Researcher: The target is GTP pyrophosphokinase from Gammaproteobacteria: MSQIETALAIALKAHKGQLDKAGVTYILHPLRIMGKMLNDRERVVAILHDVLEDSAYTAKNLLDEGISSEVVDAVQALTKEADAKGNTMSYQDYLIKVKANSLARKVKLADLEDNMDLSRLDTVTEKDLKRCEKYQKAKAFLLS

The starting binder is: SYEEMTKAQRDALIKEVEDNIVEKQQEIAELESKENAGEYEDEIESLERAIVALKVRILKIKQYN

In silico complex, binder last:
Amino acid sequence: MSQIETALAIALKAHKGQLDKAGVTYILHPLRIMGKMLNDRERVVAILHDVLEDSAYTAKNLLDEGISSEVVDAVQALTKEADAKGNTMSYQDYLIKVKANSLARKVKLADLEDNMDLSRLDTVTEKDLKRCEKYQKAKAFLLS
Amino acid sequence: SYEEMTKAQRDALIKEVEDNIVEKQQEIAELESKENAGEYEDEIESLERAIVALKVRILKIKQYN
């Protein structure tokens, strides 16, 4: 089984029943990002990019299923984990971590582009516009 | 790592995380009860994201139980 096929199976299980902000099945989000990538390594990272954040999967679980350490490192760079008190790193520190990993950076740029696509929303709120401004700044930082 | 903890240590950590979730839920309820609650929308959203992350942490700890 290819690493892409393995990643798809993991993501389907990890995101089963999850919905995006528009109430649509969450799995379409990593699939759209996968479609924007230029090579298979980037595609696998795109497929898996929220798996560690949004599910019980661990980095060890991904390695045990045959996902390469390079891909797992990039997925870890893309992951914001909370400590026991619920604290996560600041958004800026997170973006610094992402920028330092070239594979994660490329996938995050595509992730931000997808998250800024408001055409899939029935109604665009001021909260949605503020969120897009945040993402535009994040994109500029990752490109600098 | 969670794997190296005893079950008792993992259970104690889960309880600590659960208590932190309750505390954050109470903080959200307090903010939502204020007449100017709209001013705290970003703070409430941050607390909600932290709660989701803590629930995920519990799931990961439980893998070793």

Modeller: All structures and effects on binding here are computed predictions, presumably reasonable guesses, and none is measured.

Researcher: Is the binder swap K24->H favourable or unfavourable for binding?

Modeller: Neither; it is predicted to be neutral. The lysine, in helix 1, hydrogen-bonds to the backbone of target K85. The histidine cannot be placed reliably, so the contacts offer no explanation.

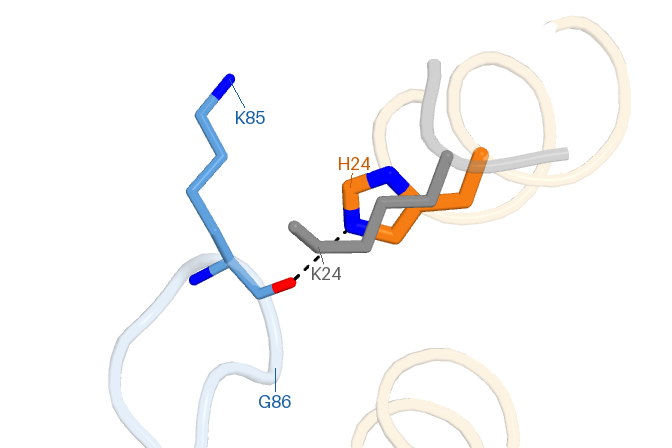
K24->H near target K85 and G86, with the old side chain gray, the new one orange and target residues blue. Only one of the repeated predictions is pictured each time, with dashes for its possible hydrogen bonds; the text goes by what most predictions agree on, which may be fewer bonds.

Researcher: Consider N20->Y. Does it raise, lower or preserve binding?

Modeller: It preserves predicted binding, so the start remains the working design. Tyrosine still rests against target K85 but loses asparagine's hydrogen bond to the target's A84 backbone. The binder shifts, trading salt bridges with target K127 for hydrogen bonds elsewhere, which may even out.

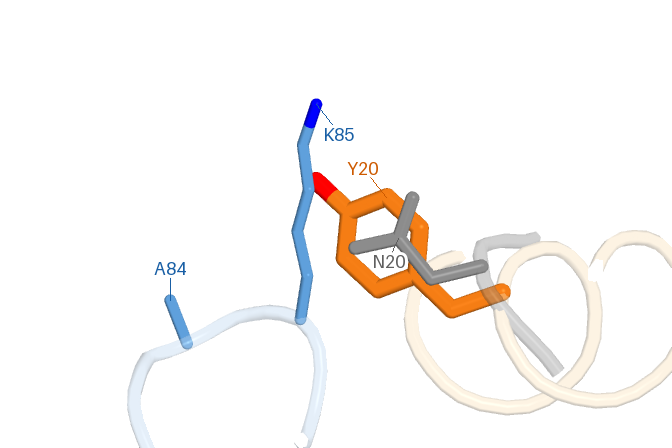
N20->Y beside target A84 and K85.

Researcher: Does A53->L improve binding?

Modeller: Yes, in the prediction, and it joins the working design. Alanine, in helix 2, only grazes target A82, whereas leucine lies against target K80, E81 and A82. Covering that loop probably outweighs a lost salt bridge between binder K60 and target E81.

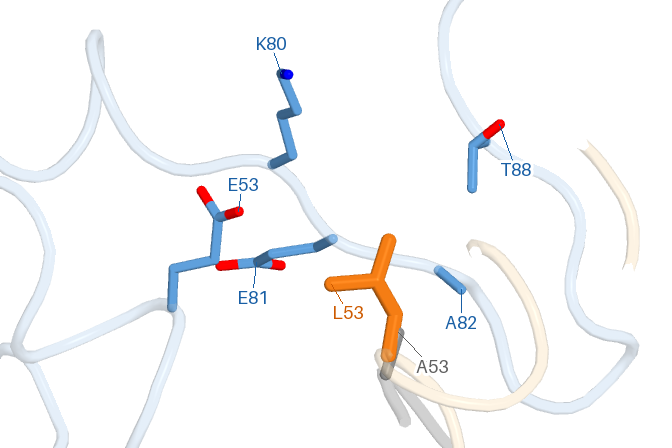
A53->L among target K80, E81 and A82.

Researcher: Is R49->E expected to enhance or reduce affinity?

Modeller: It is expected to enhance it, and is kept. The arginine in helix 2 sits near the target's likewise positive K134, while glutamate forms a salt bridge with target K80. Attraction seems to replace repulsion. Binder K60 also gains hydrogen bonds to the target backbone at S55 and Y57.

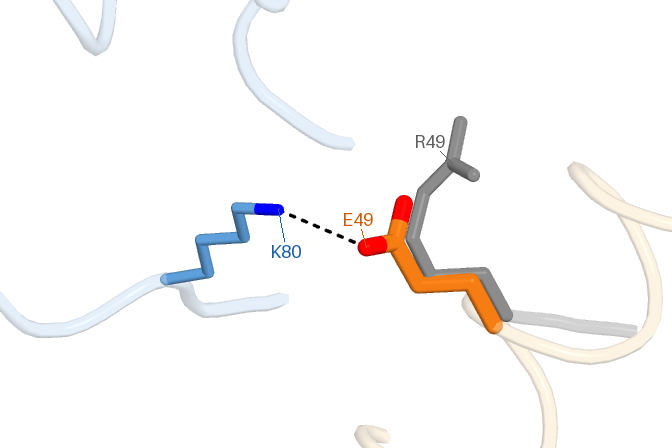
R49->E beside target K80.

Researcher: Is V17->L favourable or unfavourable?

Modeller: Unfavourable, as modelled. Both side chains reach from helix 1 to target A84, but binder K60 loses its bonds to target S55 and Y57. The larger leucine may nudge the binder out of position.

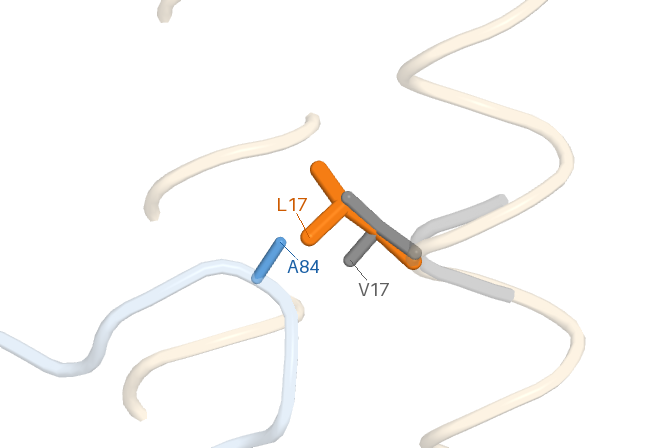
V17->L beside target A84.

Researcher: Does R57->W raise, lower or preserve binding?

Modeller: It lowers predicted binding. Arginine, in helix 2, hydrogen-bonds to the backbone of target A82 and leans on target D83. Tryptophan hardly reaches A82, and binder K60 loses the same bonds again. A flexible donor probably suits this loop better than a rigid ring.

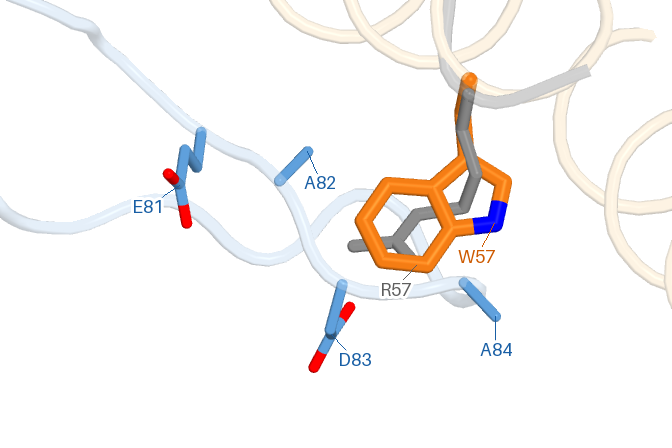
R57->W near target A82, D83 and A84.

Researcher: Does the mutant combining V17->A, L53->F and Y64->F improve binding?

Modeller: No, predicted binding is worse. Alanine loses valine's contact with target A84. Phenylalanine at 53 keeps target K80 and A82 and exchanges target E81 for E53 and T88. Binder position 64 makes no lasting contact either way. No single swap can be blamed.

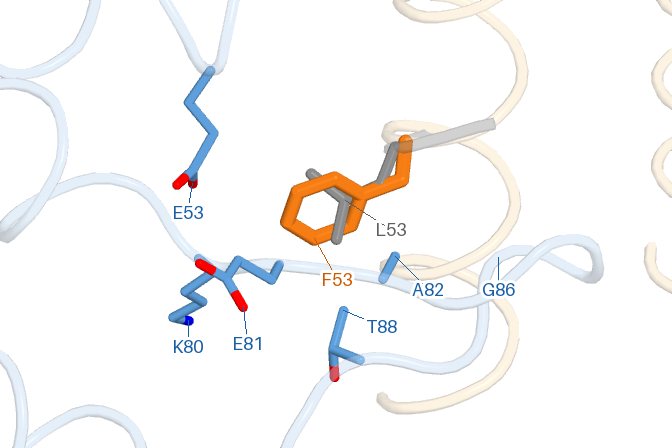
L53->F among target E53, K80, A82 and T88.

Researcher: On the current working design, should N20->Y enhance or reduce affinity?

Modeller: It is expected to reduce it. Tyrosine trades the backbone hydrogen bond to target A84 for packing against target A84 and K85, while binder V17 and L54 lose touch with A84. The same swap is neutral on the starting binder, so its effect appears to depend on its surroundings.

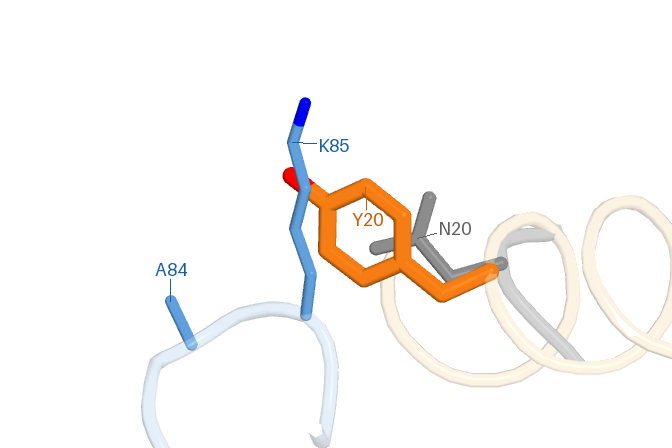
N20->Y next to target A84 and K85.

Researcher: Is E3->M favourable or unfavourable?

Modeller: Neither; it looks neutral in the prediction and is not kept. Glutamate, in a binder loop, only brushes the target's K60, and methionine makes no stable contact, so little seems at stake.

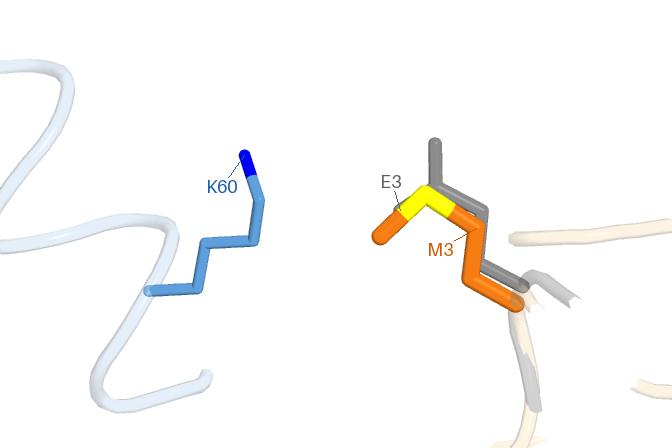
E3->M near target K60.

Researcher: Consider E41->D. What happens to binding?

Modeller: Predicted binding is preserved, and the working design stands. Glutamate, in helix 2, skims target K127 and K130, while aspartate rests against K127. Keeping the charge at such a light contact probably changes little.

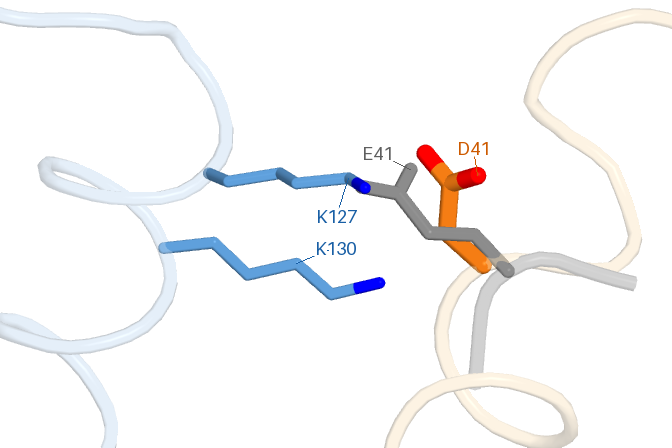
E41->D near target K127 and K130.

Researcher: Does the binder swap K60->Y improve binding?

Modeller: No, predicted binding is far worse. From helix 2, lysine hydrogen-bonds to the target backbone at L52, S55 and Y57 and lies against target A56 and T58. Tyrosine has no dependable modelled position; presumably its ring cannot replace a slim chain ending in a charged donor.

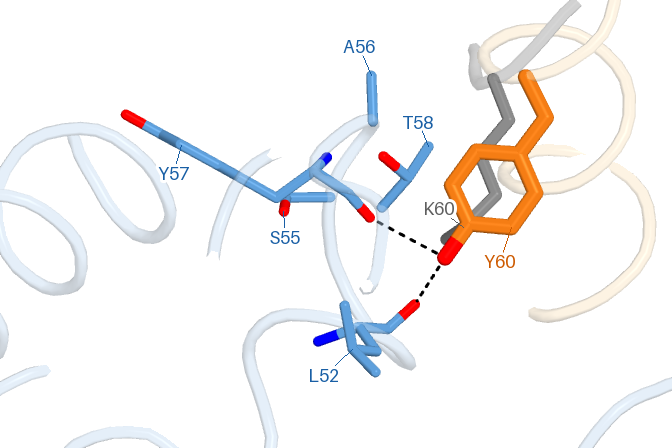
K60->Y among target L52, S55, A56, Y57 and T58.

Researcher: Is V56->Y expected to enhance or reduce affinity?

Modeller: It is expected to reduce it. Valine, in helix 2, sits against target E53 and D54. Tyrosine contacts target D54 and S55 and bonds to the D54 backbone, while binder K60 loses its bonds to target S55 and Y57. The ring may be too bulky here.

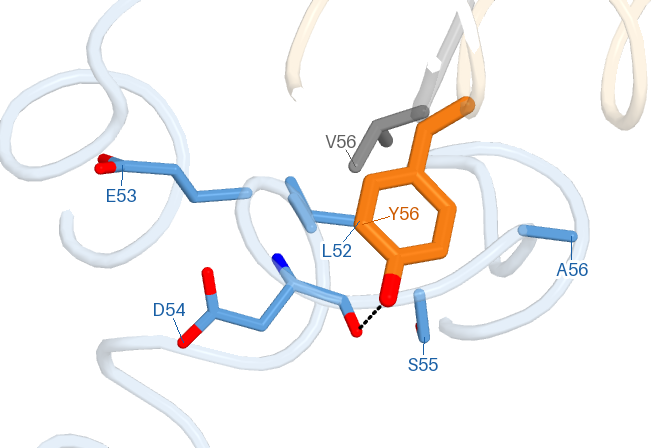
V56->Y beside target E53, D54 and S55.

Researcher: Is the mutant with L13->A, K24->N and E49->R favourable or unfavourable?

Modeller: Unfavourable, by prediction. Alanine gives up a faint contact with target A84. Asparagine bonds to the target's K85 backbone, where lysine rests on target G86. Arginine forms a salt bridge with target E53, replacing glutamate's with target K80. Undoing R49->E plausibly contributes, but this mutant does not separate the effects.

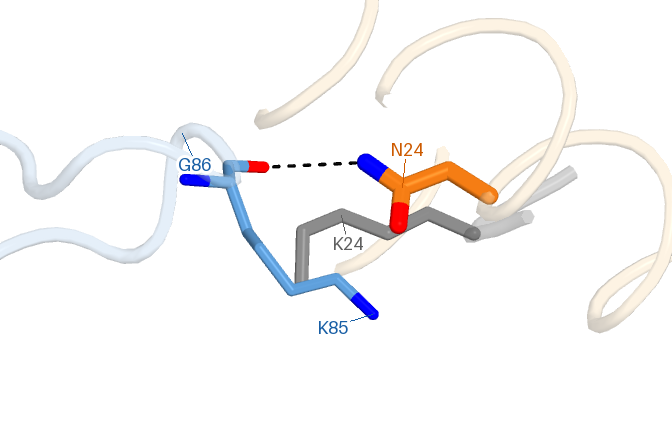
K24->N beside target K85 and G86.

Researcher: Does L59->M raise, lower or preserve binding?

Modeller: It preserves computed binding, so leucine stays. Both side chains reach from helix 2 to target A56, and methionine's extra contact with target S55 apparently adds little.

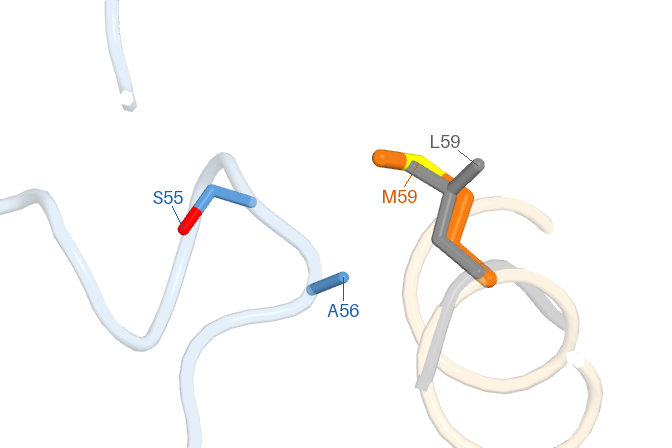
L59->M beside target S55 and A56.

Researcher: Does the binder swap K60->Q improve binding?

Modeller: No, it is predicted to weaken it. Glutamine keeps lysine's bonds to target L52, S55 and Y57 and its packing, so the contacts do not explain the drop. Those backbone carbonyls may prefer a positively charged donor.

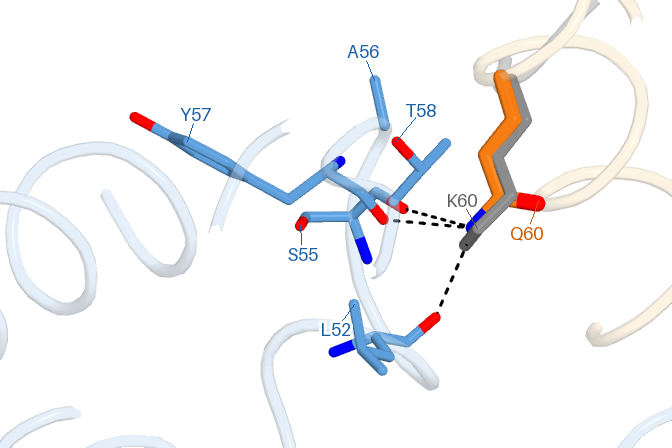
K60->Q among target L52, S55 and Y57.

Researcher: Should V52->H enhance or reduce affinity?

Modeller: It is expected to enhance it, and enters the working design. Valine, in helix 2, has no consistent contact. Histidine hydrogen-bonds to the target's E53 backbone and to target D54, against which it also packs. A polar partner for this acidic patch seems to outweigh binder K60 losing its bonds to target S55 and Y57.

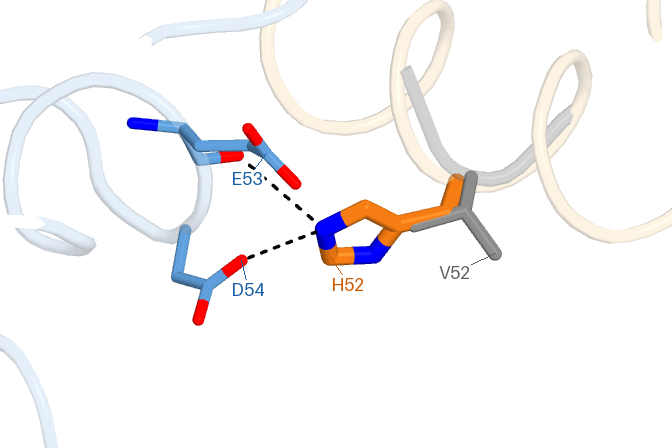
V52->H beside target E53 and D54.

Researcher: Is L54->A favourable or unfavourable?

Modeller: Unfavourable, as computed. Leucine, in helix 2, touches target A84 and G86, and alanine holds neither. Binder V17 and A50 also lose contact with that loop, suggesting that leucine's bulk helps seat it.

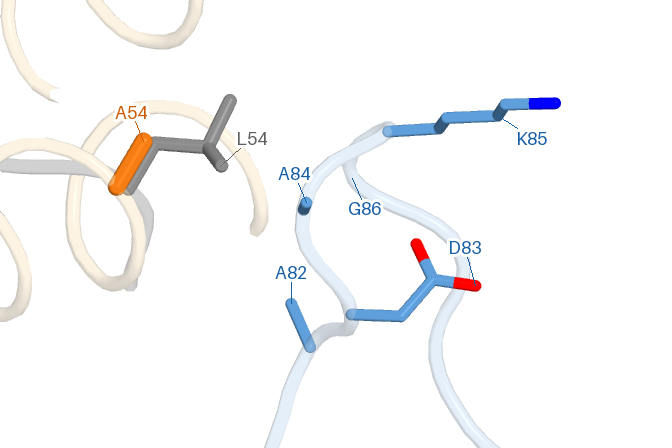
L54->A near target A84, K85 and G86.

Researcher: Does the mutant combining N20->Y, K24->H and L53->N improve binding?

Modeller: Yes, predicted binding improves, and all three are kept. Tyrosine lies against target A84 and K85, losing the hydrogen bond to A84. Histidine keeps the bond lysine makes here to the target's K85 backbone. Asparagine gives up leucine's packing with target E53, K80 and E81, but keeps A82 and bonds to the target's G86 backbone. Binder R57 moves its backbone bonding from target A82 to D83 and A84. No swap is isolated on this background, so the credit belongs to the combination.

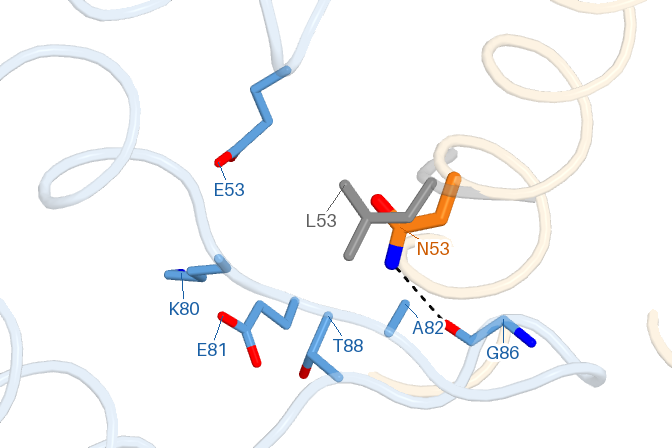
L53->N among target K80, E81, A82 and G86.

Researcher: Which design is best overall?

Modeller: That mutant, which is predicted to bind far better than the start. It carries N20->Y, K24->H, R49->E, V52->H and A53->N: SYEEMTKAQRDALIKEVEDYIVEHQQEIAELESKENAGEYEDEIESLEEAIHNLKVRILKIKQYN

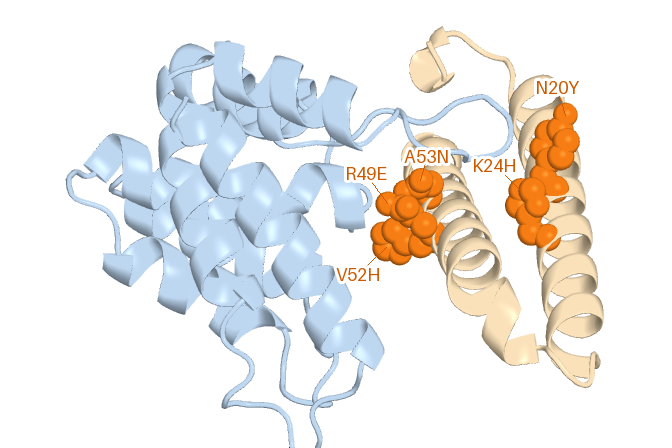
The final complex, with the target pale blue, the binder pale orange and side chains that differ from the start as orange spheres.

Researcher: What does this target want from a binder?

Modeller: The predictions favour hydrogen bonds to its exposed backbone, mostly from helix 2. Along target L52 to T58, they favour lysine at binder position 60, histidine at 52, compact valine at 56, and leucine or methionine at 59. Along the target's K80 to T88 loop, they favour glutamate at binder position 49, arginine at 57 and leucine at 54. Binder position 53 does well with leucine, or with asparagine alongside Y20 and H24.

They disfavour large aromatics at binder positions 56, 57 and 60, losing the charge at 60, shrinking 54 and enlarging 17. Tyrosine at 20 is favoured only in combination, and the swaps tried at 3 and 41 matter little.